Student: The target is a MoaD/ThiS family protein from Chloroflexota: MNIHLRLHGRLRDKLPAVQKGRVVLVLPEGATAAEVLAAVGLQDEYVLLAINEEHESELSQALQEGDSVEVFLPSAGG

The starting design is a 67-residue minibinder: SEEDAFQRLLNNLDLMKELAKLSPGEFEVALYAILGSGLSSALVREALRIHRIYKRHYERKAREAAQ

Predicted complex (target, then binder):
Amino acid sequence: MNIHLRLHGRLRDKLPAVQKGRVVLVLPEGATAAEVLAAVGLQDEYVLLAINEEHESELSQALQEGDSVEVFLPSAGG
Amino acid sequence: SEEDAFQRLLNNLDLMKELAKLSPGEFEVALYAILGSGLSSALVREALRIHRIYKRHYERKAREAAQ
Repeated sequence: MNIHLRLHGRLRDKLPAVQKGRVVLVLPEGATAAEVLAAVGLQDEYVLLAINEEHESELSQALQEGDSVEVFLPSAGG
Repeated sequence: SEEDAFQRLLNNLDLMKELAKLSPGEFEVALYAILGSGLSSALVREALRIHRIYKRHYERKAREAAQ
């Protein structure tokens, strides 16, 4: 299953600079947003997620082939 | 580049919290003031989409805090 990941702000530092925060992840069918975060070392970070341009999505949400996942820095405080 | 400048703006969490309070039109004006008037239409569309994500995030947090 191919997932299109895009990291924003300083989260882009998790990927080589040439990738500009973008990568296609190959994950097992039924993988979740939590597994996407783990794949790039963000499993322990407080972040904002958007799946397919929807505002804020849950980590337990199962993904589908070709889904776009975007990750943003959270608000300061809260 | 204009994208790099926008991504650096996203690092400023206090500023993004304040920008999220703005309407889409007010945000667009602020975007030009911060990044300059020569922004491509593609960047502006992207920024408006991201603004909506942050605005809804803060609206949800405000509702949760009010319970």

Where do they meet?

Tutor: Binder helix 1 lies against target R6, H8, G9, R10 and R12, and helix 2 meets target L73 to S75. Helix 4 covers target L48, A50 and F72 and reaches the loop around target H55. All structures and changes in binding here are predictions, not measurements.

Student: What does the first step, E46Q/R49K/R56N, do?

Tutor: Binder E46 and R49 form salt bridges with target R6 and E70 respectively, and R56 rests against target H55. The variant is predicted to bind far more weakly. Both bridges disappear, K49 pairs with target E53 instead, and N56 only grazes target H55. The lost charge pairs may explain this.

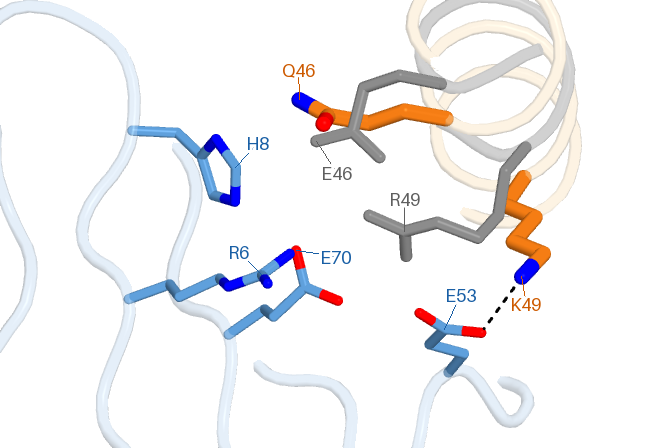
R49K and E46Q are shown near target R6, E53 and E70, with old side chains gray, new ones orange and target residues blue. Throughout, dashed lines are the polar contacts of just the one model drawn; a bond that most other predictions lack is treated as absent in the text.

Student: What about M16I/H57Y/R60Y?

Tutor: Binder M16 has no lasting contact, H57 touches target L48, and both H57 and R60 engage target E56. This step is expected to help and becomes the running best. Y57 hydrogen-bonds to target Y46 and lies against target L48, H55 and P74, while Y60 covers target H55 and S57. I16 stays uninvolved. Broader aromatic packing probably contributes, though the three changed together.

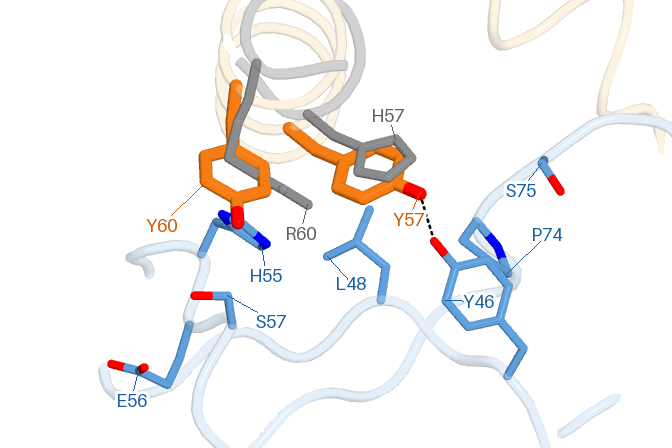
H57Y and R60Y appear with target Y46, L48, H55, E56, S57 and P74.

Student: And K61R?

Tutor: Binder K61 only brushes target Y46. The replacement is predicted to be harmless but brings no gain, so K61 stays. Arginine hydrogen-bonds to that tyrosine, apparently to little effect.

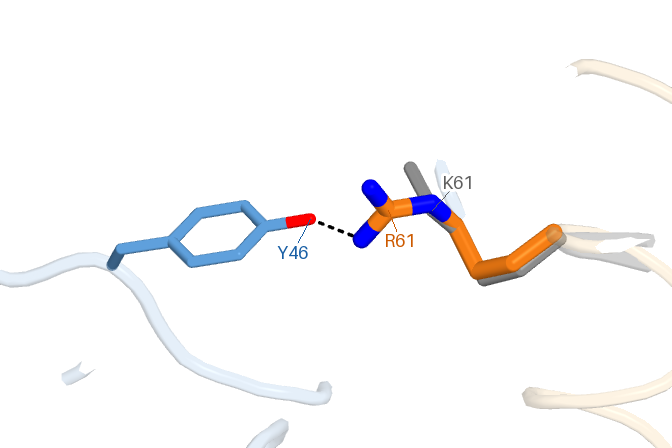
K61R is shown beside target Y46.

Student: How does Q7L/Y54K/Y60F fare?

Tutor: Binder Q7 hydrogen-bonds to target H8 and the G9 backbone. Y54 covers target L48 and F72 and bonds to the target's L73 backbone, while Y60 meets target H55 and S57. The combination is predicted to be very harmful. No reliable bound arrangement emerges, so contacts cannot explain it, although lysine plausibly suits a hydrophobic patch poorly.

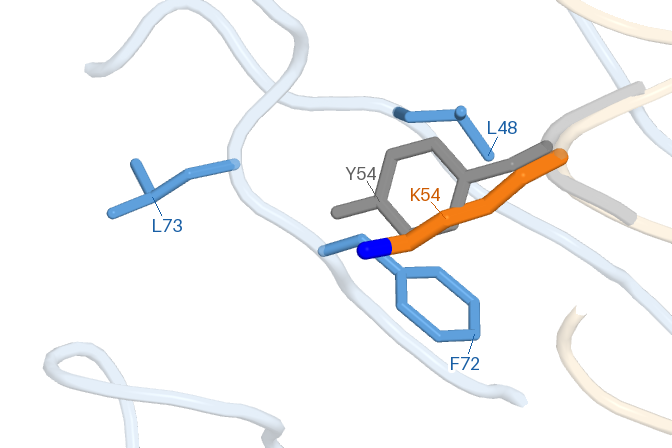
Y54K appears with target L48, F72 and L73.

Student: And D14L/E46L/Y60Q?

Tutor: Binder D14 has no stable partner, E46 pairs with target R6, and Y60 lies on target H55 and S57. This variant is predicted to bind far worse. Its placement is also uncertain, so blaming the lost charge pair or ring is conjecture.

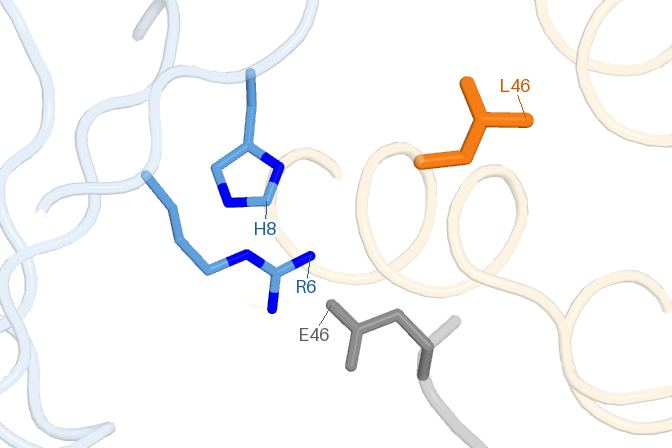
E46L, overlaid on the earlier design's pose, is shown near target R6 and H8.

Student: What happens with N11D?

Tutor: Binder N11 touches target G9 and R10, hydrogen-bonding to the latter's backbone. The variant is predicted to bind more tightly and is carried forward. Aspartate keeps those contacts, and its negative charge probably suits this arginine-rich region, even without a salt bridge of its own.

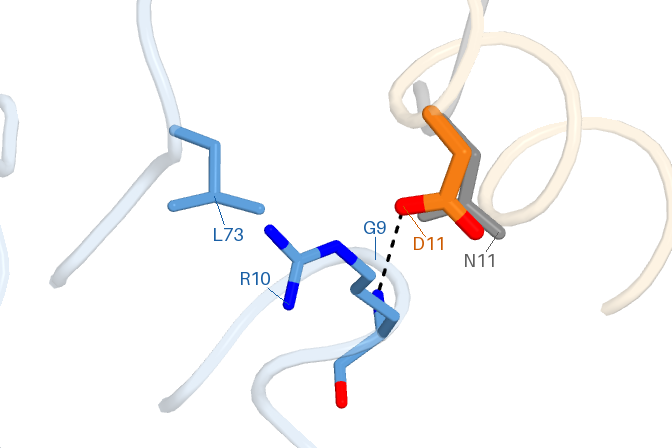
N11D appears with target G9, R10 and L73.

Student: What about Q7E/L13V/Y57H?

Tutor: Binder Q7 engages target H8, G9 and R12; L13 meets target L73 to S75; Y57 contacts target Y46, L48, H55 and P74. The step is expected to hurt. E7 adds a salt bridge to target R6 and V13 keeps the same neighbors, but H57 loses target Y46 and P74 while bonding to target H55. The smaller ring may be the cost.

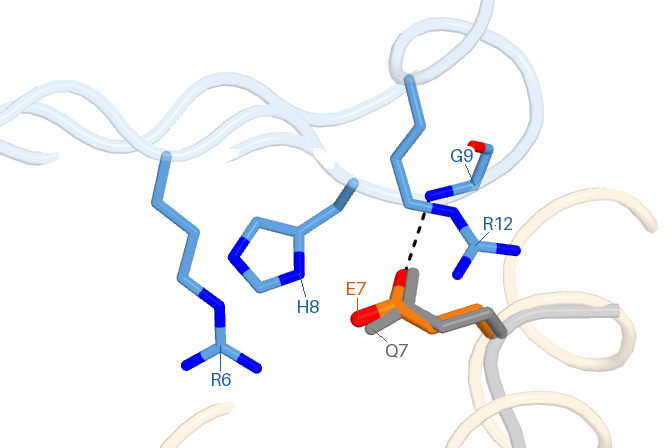
Q7E is shown among target R6, H8, G9 and R12.

Student: And E3G?

Tutor: Binder E3 forms a salt bridge with target R6. The replacement is predicted to be harmless, leaving the running best unchanged. Glycine loses the bridge, which comes and goes in other variants and seems dispensable.

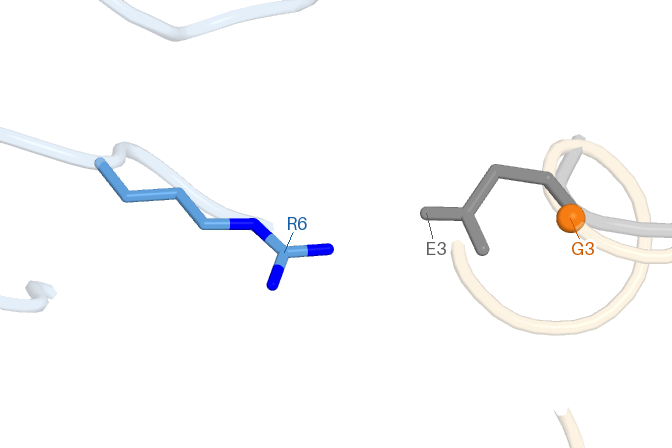
E3G appears beside target R6.

Student: What does Y60R do?

Tutor: Binder Y60 rests on target H55 and S57. Restoring arginine is predicted to be very harmful. It regains its bridge to target E56, but binder R52 loses target E53 and E54, and binder I53 loses target E53. The tyrosine may help seat helix 4 against this loop.

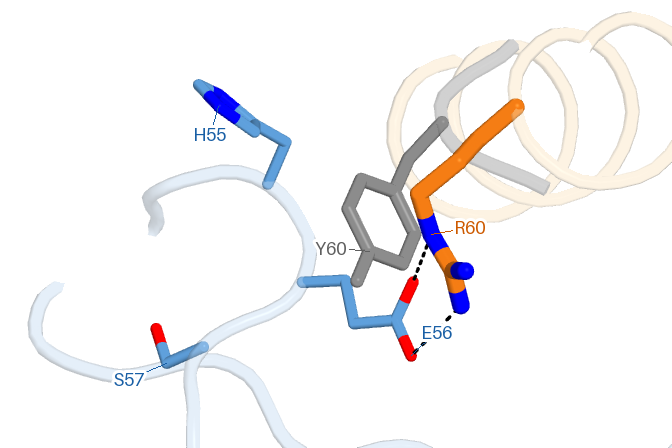
Y60R is shown with target H55, E56 and S57.

Student: How about D14H/Y57W/Y60L?

Tutor: Binder D14 skims target S75, Y57 bonds to target Y46, and both tyrosines touch target H55. The variant is predicted to bind much more weakly. H14 reaches target A76, but W57 packs without the hydrogen bond and L60 scarcely reaches target H55. Either tyrosine's loss could be responsible.

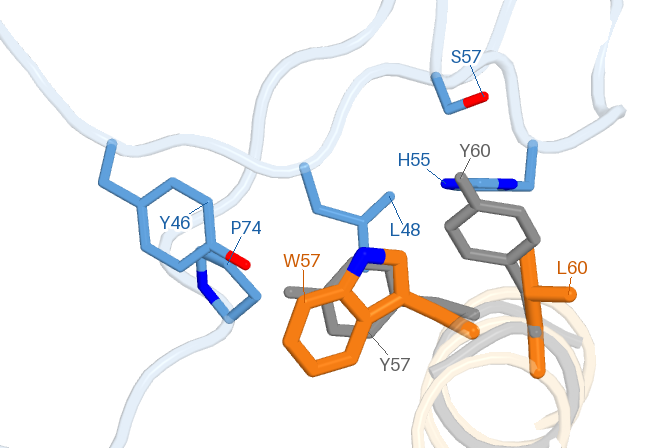
Y57W and Y60L appear with target Y46, L48, H55, S57 and P74.

Student: And Q7D/D11E/K61L?

Tutor: Binder Q7 hydrogen-bonds to target H8 and G9, D11 to target R10, and K61 now to target Y46. This is expected to hurt badly. All those bonds vanish, and D7 pairs with target R12 as binder D4 loses it. Side-chain length seems to matter here alongside charge.

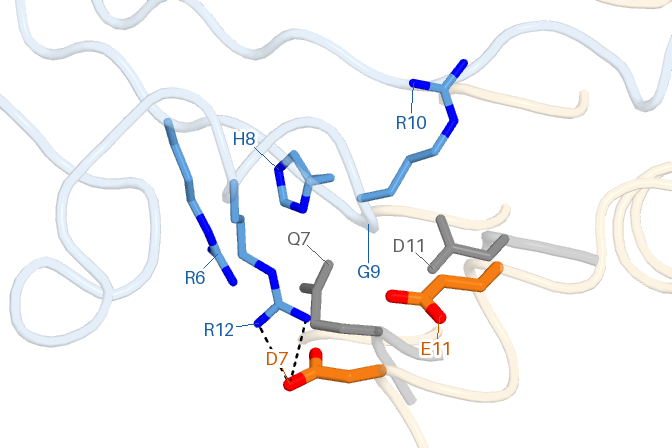
Q7D and D11E are shown near target H8, G9, R10 and R12.

Student: What about D4Y/I50L/Y58T?

Tutor: Binder D4 pairs with target R12, I50 touches target F72, and Y58 bonds to the target's S75 backbone. The variant is predicted to bind far worse. L50 still meets target F72, but Y4 and T58 find no lasting partners, and binder Q7 loses target H8. These lost polar contacts are plausible causes.

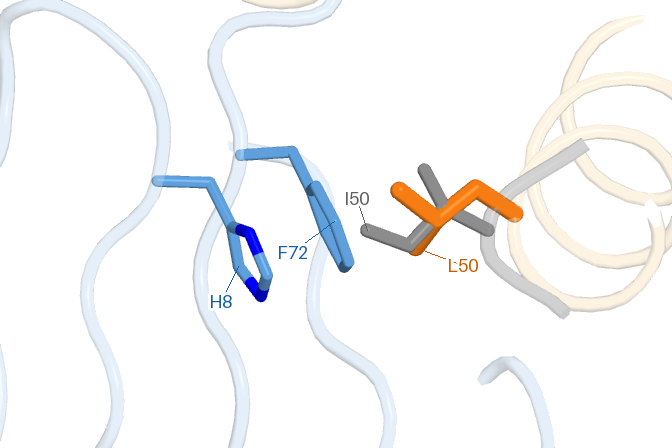
I50L appears with target H8 and F72.

Student: How does Y60T fare?

Tutor: It removes the ring lying on target H55 and S57, and is predicted to be harmful. Threonine hardly reaches target H55, probably being too short to cover the loop.

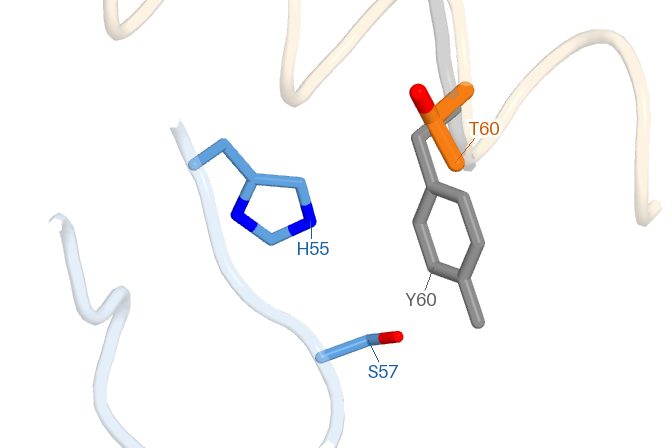
Y60T is shown beside target H55 and S57.

Student: And Y57L?

Tutor: Binder Y57 contacts target Y46, L48, H55 and P74. Leucine is expected to hurt greatly. It keeps target L48 and H55 but loses the other two, suggesting that hydrophobicity cannot substitute for tyrosine's reach and hydroxyl.

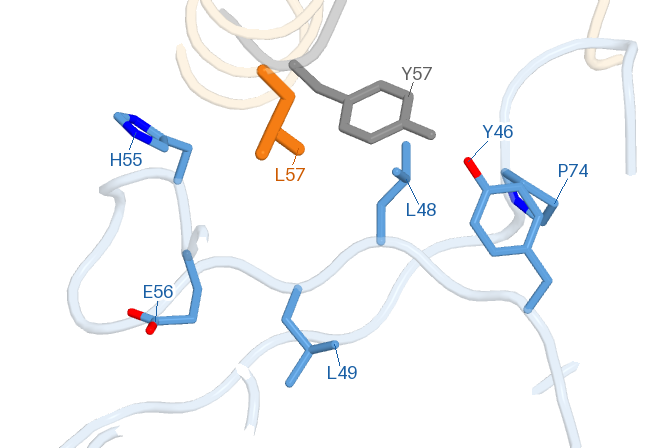
Y57L appears among target Y46, L48, H55 and P74.

Student: What happens with R45I/E46D/Y60R?

Tutor: Binder R45 has no regular contact, E46 pairs with target R6, and Y60 covers target H55 and S57. The variant is predicted to bind worse. I45 stays uninvolved and D46 keeps the bridge, while R60 again shifts to target E56, the likely cost. The contacts do not explain why the penalty is milder than for Y60R alone.

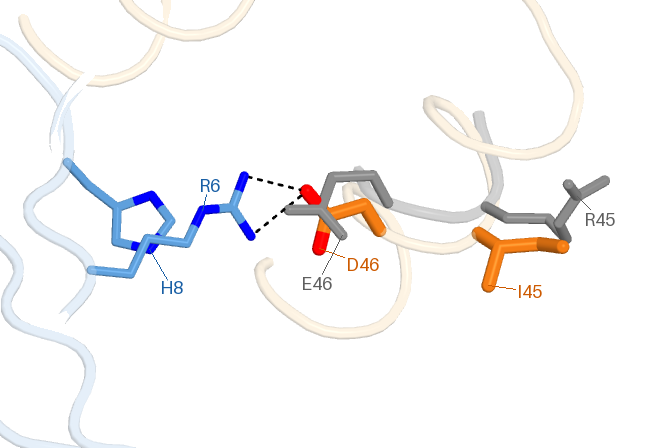
E46D and R45I are shown with target R6 and H8.

Student: What about L13T?

Tutor: Binder L13, in helix 2, lies against target L73, P74 and S75. Threonine is predicted to be helpful and joins the running best. It touches the same residues, so the contacts offer no explanation; perhaps a smaller, partly polar group suits this loop.

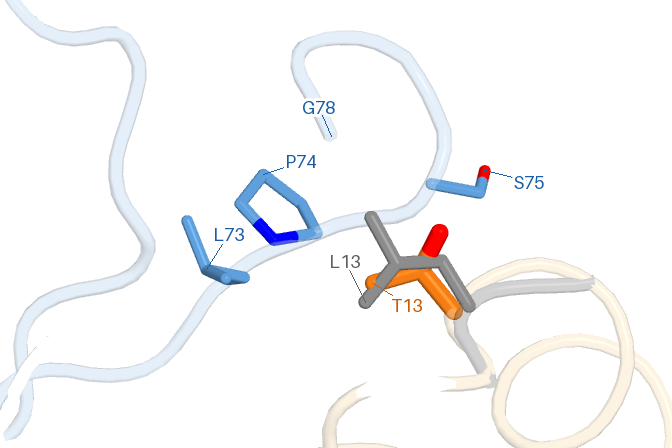
L13T appears beside target L73, P74 and S75.

Student: And Y60R on this background?

Tutor: Binder Y60 still covers target H55 and S57. The variant is predicted to bind far more weakly. Arginine pairs with target E56 while binder R52 and I53 again lose their loop contacts, supporting the idea that the ring helps position its neighbors.

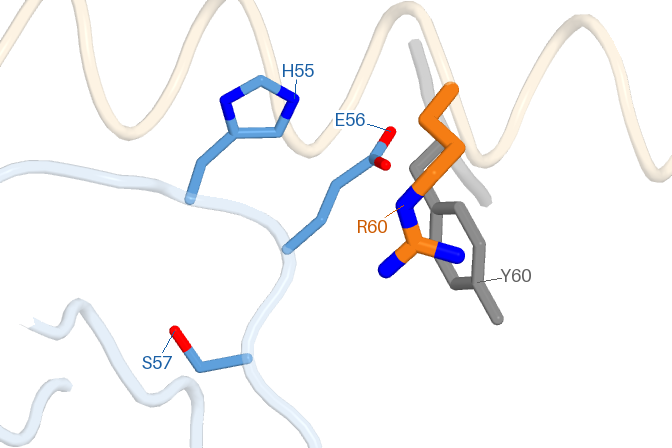
Y60R is shown near target H55, E56 and S57.

Student: Which design is best overall?

Tutor: The one carrying N11D/L13T/M16I/H57Y/R60Y, predicted to bind far better than the start: SEEDAFQRLLDNTDLIKELAKLSPGEFEVALYAILGSGLSSALVREALRIHRIYKRYYEYKAREAAQ

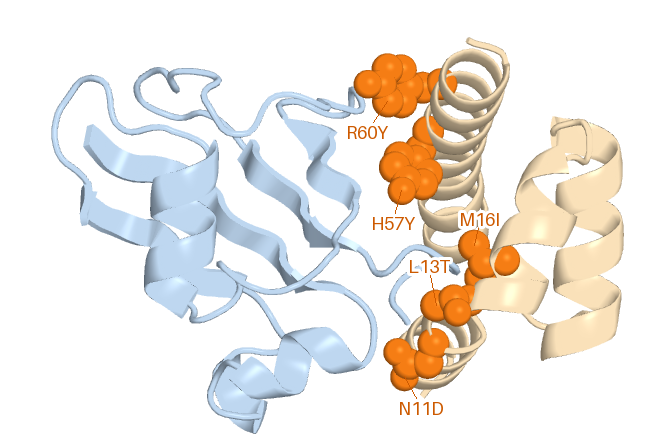
The whole final complex shows the target in pale blue and the binder in pale orange, with side chains that differ from the start as orange spheres.

Student: What does this target want from a binder?

Tutor: The predictions favor tyrosines at binder positions 57 and 60, the first reaching target Y46 and P74, the second covering target H55 and S57. They also favor aspartate at 11, beside target R10, and threonine at 13, against the target's P74 loop.

Binder I50, I53 and Y54 provide hydrophobic cover for target F72, while binder D4, Q7, E46, R49 and Y58 supply salt bridges and hydrogen bonds. Keeping these looks sensible, though none is replaced alone. Binder positions 3 and 61 show some tolerance. The predictions argue against leucine at 57, arginine or threonine at 60, and assuming that a new salt bridge repays lost aromatic packing.